Designing a minibinder against a haloacid dehalogenase-like hydrolase

The surface our binder covers is mostly helical, a stretch of aromatic and aliphatic side chains bordered by lysines and aspartates. It belongs to haloacid dehalogenase-like hydrolase domain-containing protein 3 from Diploscapter pachys.

Target sequence: MSKIRALSFDVKDTILQLADSPSKNSVTYANFAAKRGIQLDQKRLFPAFLKHYDRLSVERPCFGHNSCGPRSWWIQLVSHSIEDSMEGTSNSGICEEIGSDLYDFYNTKEAWQLIEPHIGEILQKLSKSGLRLGVISNFDSRLHSLLRQFDLSKHFDSIVLSGEFGRKKPAPELFKSTAEQCGLRGTSELLHIGNDLDKDYKGAISAGAQALLFDPQNKHPNIPDQEKLVKICDLERILL

Starting binder, 73 residues: MTIEELAEQAKELAEEQGMTRLVEKIDLIEEFVRRTYADSDDDEDTDAFLDEYMSSLFSYLISLVFSDDDDDR

The binder's third helix lies along target Phe46, Phe49 and Tyr53, its first two helices touch the target around Leu50, and its acidic tail reaches target Lys168 and Lys199. Nothing here is measured in a laboratory: the structures and the verdict on each change are computer predictions. Each variant carries substitutions in the binder and is compared with the baseline, the best design so far.

What happens with Leu57Ala, in the third helix?

Result: This variant is expected to be a much weaker binder. Leucine rests against target Phe46, whereas with alanine the binder cannot be placed reliably. A methyl group is probably too short to cover that ring.

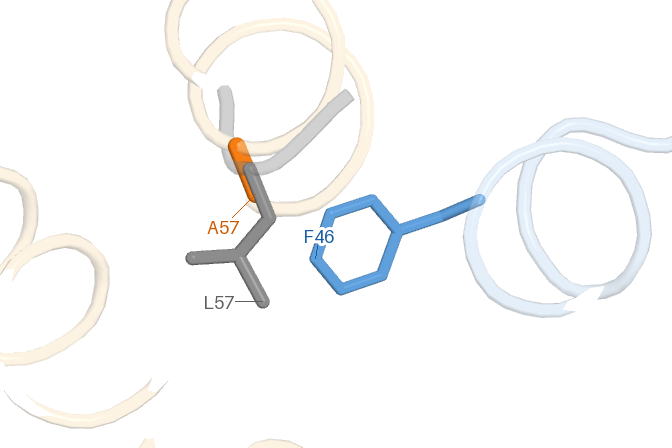
Leu57Ala, with the old side chain in gray, the new one in orange and target Phe46 in blue. Here and below, any dashes link polar atoms that lie close in one sampled model; some don't hold up in repeat predictions, and the text doesn't count them.

How does Gln17Tyr, in the first helix, fare?

Result: A much weaker binder is expected. Glutamine touches target Leu50 and Asp54 and hydrogen bonds to the Leu50 backbone. Tyrosine yields no dependable complex, perhaps because its rigid ring cannot fit where the flexible amide does.

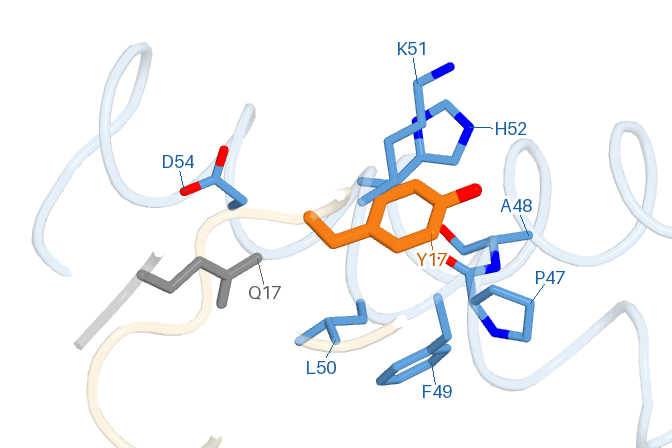
Gln17Tyr laid onto the earlier design's pose, near target Leu50, Lys51 and Asp54.

What about Val65Gln, late in the third helix?

Result: Predicted binding is much weaker. Valine sits among target Phe49, Tyr53, Trp73 and Trp74, and with glutamine the binder's placement becomes uncertain. This aromatic pocket likely offers a longer, polar side chain little in return for shedding its water.

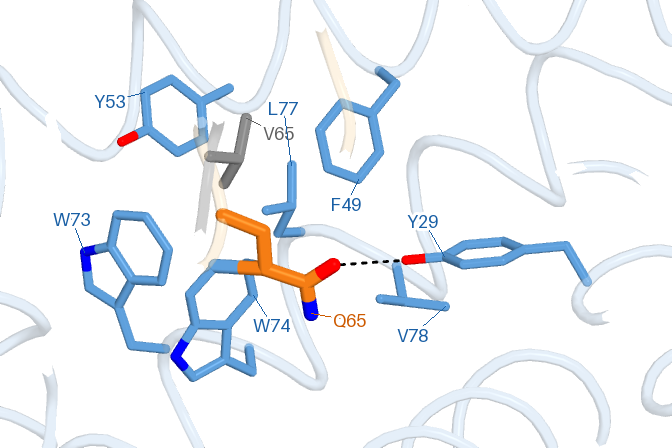
Val65Gln among target Phe49, Tyr53, Trp73 and Trp74.

Asp70Asn removes a charge from the tail; what follows?

Result: The variant is expected to be a stronger binder, and it becomes the baseline. Aspartate forms a salt bridge with target Lys168. Asparagine hydrogen bonds to that lysine and to target Ser57, and lies against target Tyr53. Binder Asp72 picks up a salt bridge to the lysine, while binder Arg73 loses its bond to Ser57. An amide both donates and accepts hydrogen bonds, which may suit this polar patch.

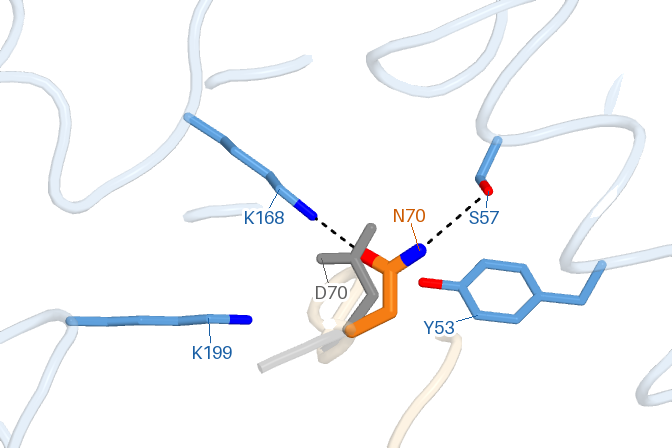
Asp70Asn with target Tyr53, Ser57, Lys168 and Lys199.

With Asn70 carried forward, what do Ala14Ile, Ser55Gln and Leu61Tyr do together?

Result: They are expected to make a much weaker binder. In the first helix, Ile14 finds no lasting contact. In the third, Gln55 keeps only the backbone hydrogen bond to target Ser26, and Tyr61 adds target Tyr53 to leucine's partners. Binder Ala10 and Leu13 lose their contacts with target Phe46, Pro47 and Leu50. Added bulk may displace the first helix, though no single substitution can be blamed.

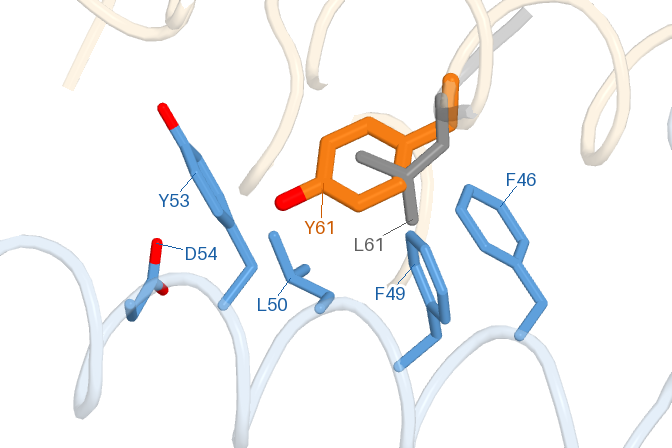
Leu61Tyr with target Phe46, Phe49, Leu50 and Tyr53.

What if Met19Tyr, in the loop after the first helix, comes with Phe66Tyr and Asn70Ser?

Result: Much weaker binding is predicted. Tyr19 gains a hydrogen bond to target Asp54 but leaves Tyr53. Tyr66 gains one to target Arg142 but leaves Leu18. Ser70 bonds to target Tyr53 in place of Ser57 and Lys168. The effects cannot be separated here, but new hydrogen bonds evidently do not guarantee a gain.

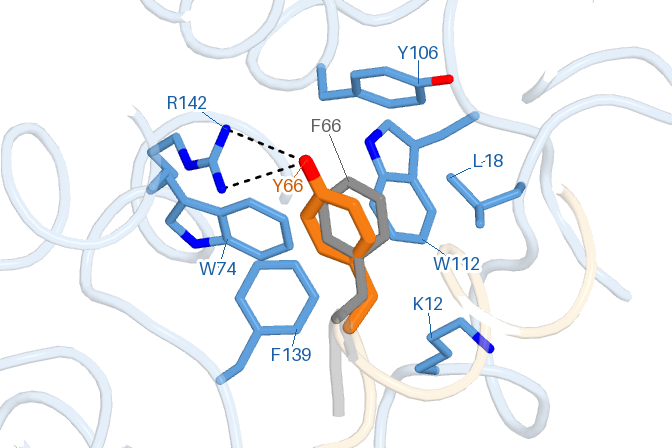
Phe66Tyr with target Leu18, Trp74, Trp112 and Arg142.

How do Gln17Asn, Phe58Val and Asp68His combine?

Result: The design is expected to be a much weaker binder. In the baseline, Gln17 meets target Leu50 and Asp54, Phe58 nestles among target Tyr29, Leu45, Phe46 and Phe49, and Asp68 pairs with target Lys168. No trustworthy arrangement emerges for the variant, so shorter reach, the lost phenyl ring and the lost charge all remain suspects.

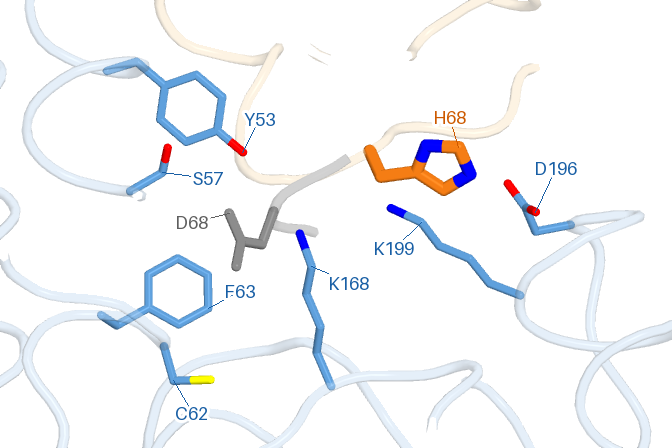
Asp68His overlaid on the earlier design's pose, near target Tyr53, Phe63 and Lys168.

What would you expect of Tyr60Thr, midway along the third helix?

Result: It is predicted to be a much weaker binder. Neither side chain holds a steady contact with the target, so direct contacts do not explain this. Elsewhere, binder Asp51 loses its salt bridge to target Lys43, and binder Phe58 leaves target Phe46. Threonine, which branches close to the backbone, may unsettle the helix.

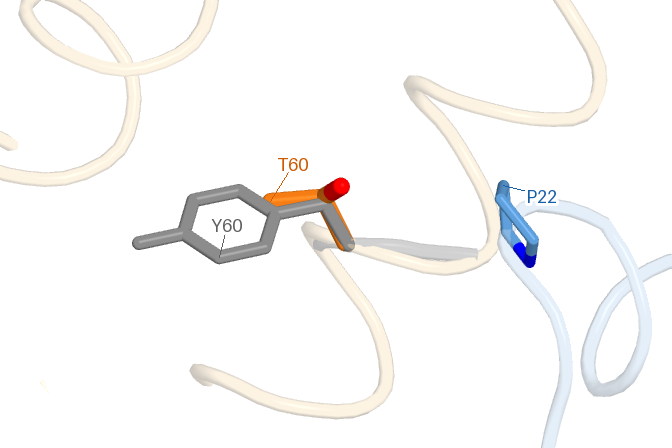
Tyr60Thr with target Pro22.

And Phe66Leu, at the end of that helix?

Result: Expected binding is about the same, and the baseline keeps phenylalanine. Leucine meets the same target residues: Lys12, Leu18, Trp74, Tyr106 and Trp112. This suggests that the pocket accepts hydrophobic bulk without requiring an aromatic ring.

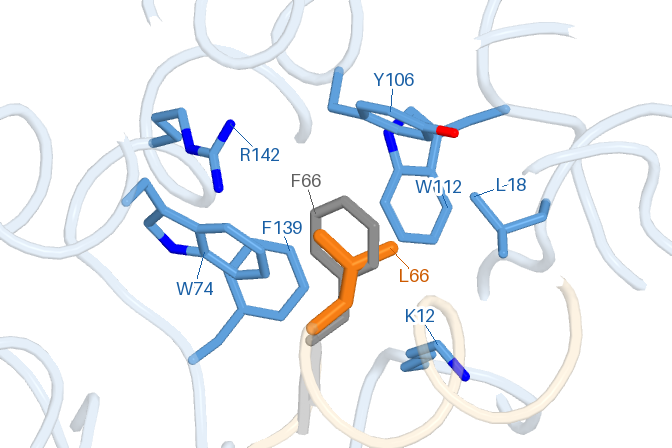
Phe66Leu among target Lys12, Leu18, Trp74, Tyr106 and Trp112.

What comes of Ser55Asn, Ile62Val and Val65Ala, all in the third helix?

Result: A weaker binder is expected. Asn55 retains a hydrogen bond to target Ser26, although binder Ser59 loses its bonds there. Val62 no longer reaches target Tyr29, nor Ala65 target Trp73. The smaller side chains plausibly leave the aromatic surface underfilled, but their shares of the loss are unknown.

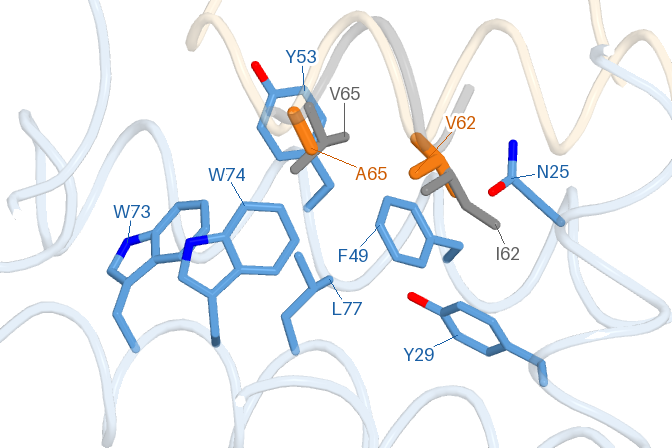
Val65Ala and Ile62Val with target Tyr29, Phe49, Trp73 and Trp74.

Asp69Glu lengthens a tail side chain by one carbon; what is the effect?

Result: This is expected to be a much weaker binder. Aspartate makes a salt bridge to target Lys199 and a backbone hydrogen bond to target Tyr53. Glutamate loses both, yet stays near the negative charge of target Asp196. The exact placement of the carboxylate seems to matter, since the repulsion remains without the attraction.

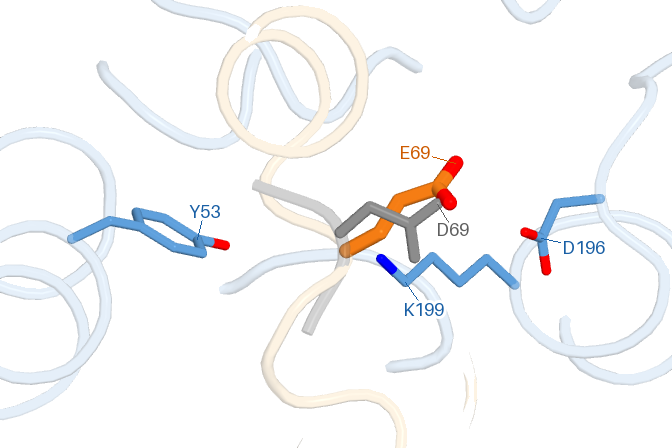
Asp69Glu with target Tyr53, Asp196 and Lys199.

How does the third helix take Tyr60Leu?

Result: The prediction is a much weaker binder. Leucine only grazes target Pro22, while binder Asp68 and Asn70 lose hydrogen bonds to target Lys199 and Lys168, respectively. Leucine favors helices, so helix preference cannot explain both substitutions here. Tyrosine may instead support the binder's own fold, though the contacts do not establish that.

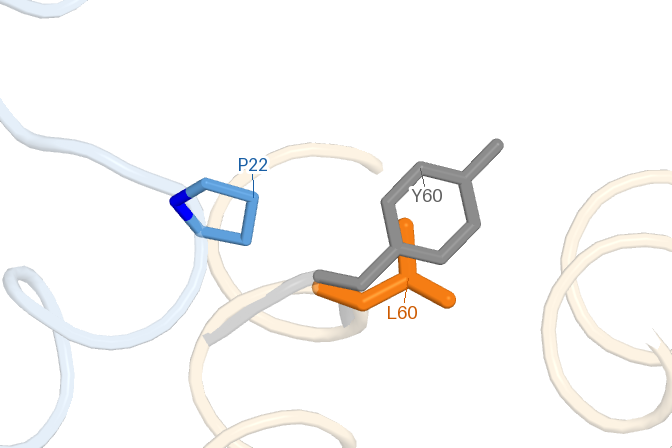
Tyr60Leu with target Pro22.

What does Ala10Gly do in the first helix?

Result: Binding is expected to be weaker. Alanine's methyl sits against target Phe46, whereas glycine merely brushes that ring and target Leu50. Binder Gln17 and Met19 also slip off Leu50. Lost packing and a more flexible helix could both contribute.

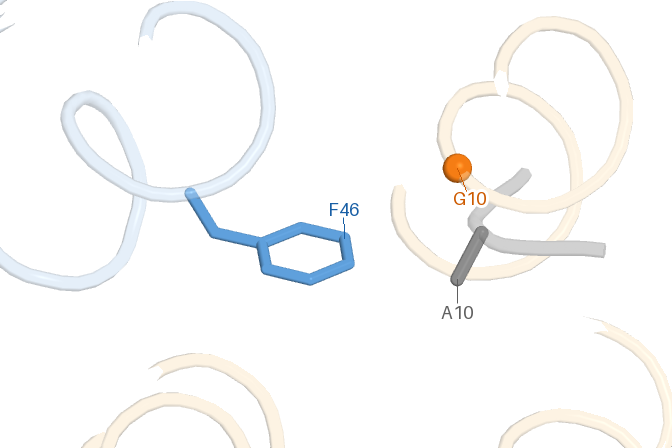
Ala10Gly with target Phe46.

And Ala10Arg, at the same position?

Result: It too is expected to be a weaker binder. Arginine still lies against target Phe46 but adds no partner, and binder Met19 loses target Leu50. Taken with glycine, this suggests that a small nonpolar side chain fits best, although the contacts explain little of arginine's cost.

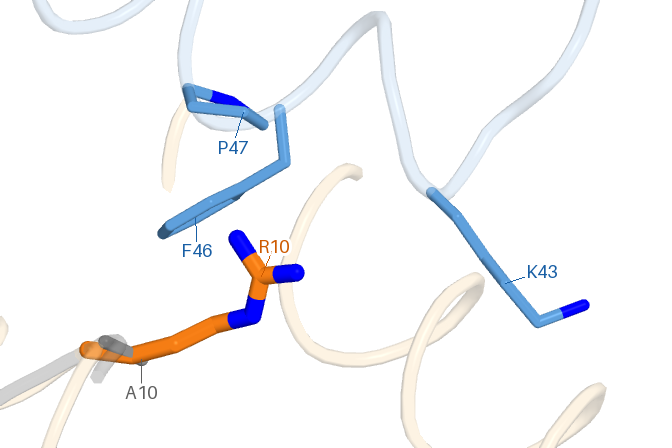
Ala10Arg with target Lys43, Phe46 and Pro47.

What happens when Phe58Ile joins Asp68Trp and Asn70Ile in the tail?

Result: The combination is expected to bind much more weakly. It removes the ring that lies against target Tyr29 and Phe49, along with polar groups that bond to target Tyr53, Ser57 and Lys168, and no reliable complex is obtained. Hydrophobic side chains probably suit the tail's site poorly, but the change at binder position 58 could matter as much.

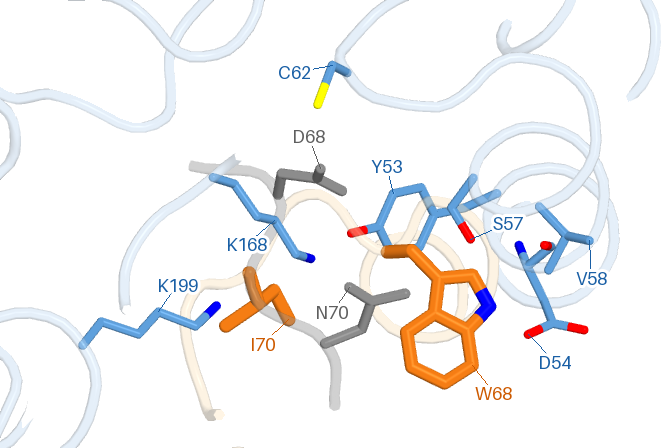
Asp68Trp and Asn70Ile laid onto the earlier design's pose, near target Tyr53, Ser57 and Lys168.

Where does Leu61Glu, in the third helix, lead?

Result: To what is expected to be a much weaker binder. Glutamate keeps leucine's target neighbors, Phe46, Phe49 and Leu50, which likely means burying a charge among nonpolar groups. Binder Ala10 and Leu13 lose the same contacts as in the variant containing Tyr61, hinting that leucine also helps seat the first helix.

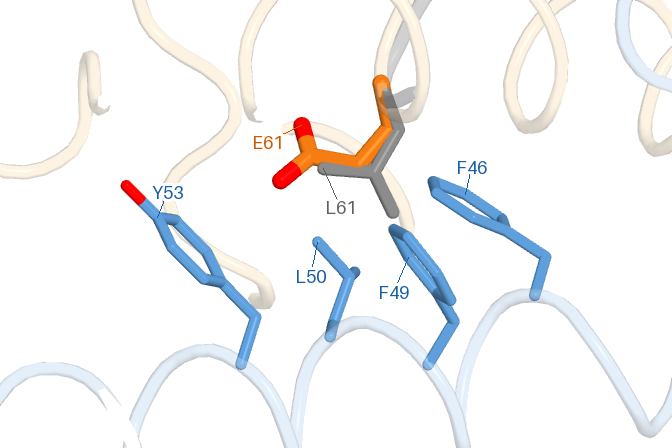
Leu61Glu with target Phe46, Phe49, Leu50 and Tyr53.

What does Asn70Ser do on its own?

Result: Serine is predicted to give a weaker binder. It hydrogen bonds to target Tyr53 and Lys168 but misses target Ser57, which returns to binder Arg73. Binder Gln17 and Met19 also lose target Leu50. Asparagine's advantage over both serine and aspartate may lie in engaging Tyr53, Ser57 and Lys168 at once.

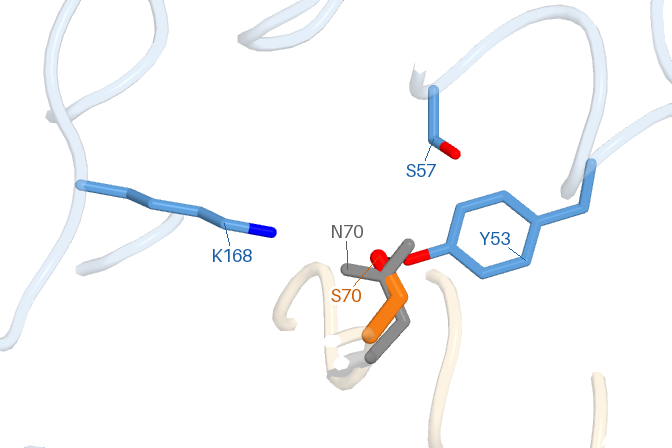
Asn70Ser with target Tyr53, Ser57 and Lys168.

What about Leu6Phe in the first helix, with Met54Ala and Ser56Tyr in the third?

Result: This variant is expected to be a stronger binder, and all three substitutions enter the baseline. Phe6 reaches target Lys43 and Phe46, where leucine has no lasting contact. Ala54 keeps target Gln42 and Lys43 but gives up Phe46, and position 56 makes no steady contact before or after. The new ring may take over space that methionine vacates, though no variant isolates any of the three.

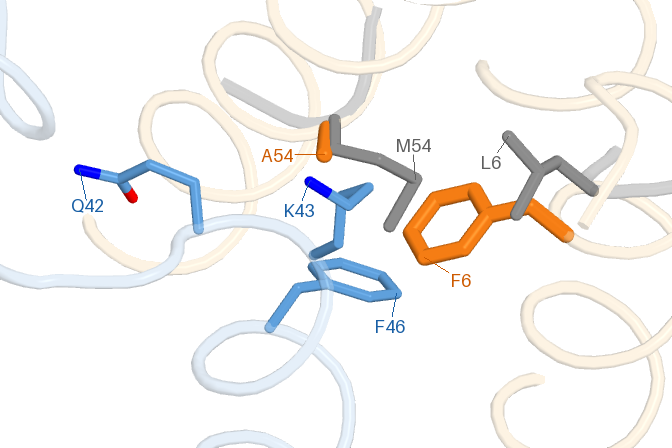
Met54Ala and Leu6Phe with target Gln42, Lys43 and Phe46.

That variant is the best overall. It carries Leu6Phe, Met54Ala, Ser56Tyr and Asp70Asn, has a confidently modelled interface, and is expected to be a much stronger binder than the starting design.

Final sequence: MTIEEFAEQAKELAEEQGMTRLVEKIDLIEEFVRRTYADSDDDEDTDAFLDEYASYLFSYLISLVFSDDNDDR

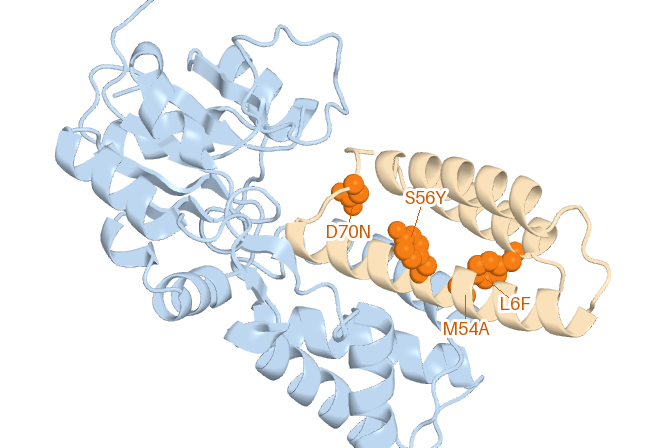
The whole final complex, with the target in pale blue, the binder in pale orange and the side chains that differ from the start as orange spheres.

So what does this target want from a binder? The predictions favor a nonpolar face on the third helix, with binder Leu57, Phe58, Leu61, Ile62 and Val65 covering the aromatic surface around target Phe46, Phe49 and Trp73. The evidence is most direct at positions 57, 61 and 65, each changed alone. Position 66 accepts phenylalanine or leucine. In the first helix, the predictions favor small Ala10 against target Phe46 and flexible, polar Gln17 beside target Leu50. Binder Phe6, Ala54 and Tyr56 are supported as a set.

In the binder's tail, the predictions favor precisely placed polar groups: aspartate at 69 for target Lys199, asparagine at 70 for target Tyr53, Ser57 and Lys168, and probably aspartate at 68 for Lys168 as well. They argue against shrinking the core of the nonpolar face, putting polar or charged groups into it, lengthening binder Asp69, or replacing binder Tyr60, which appears to matter even without a steady contact with the target.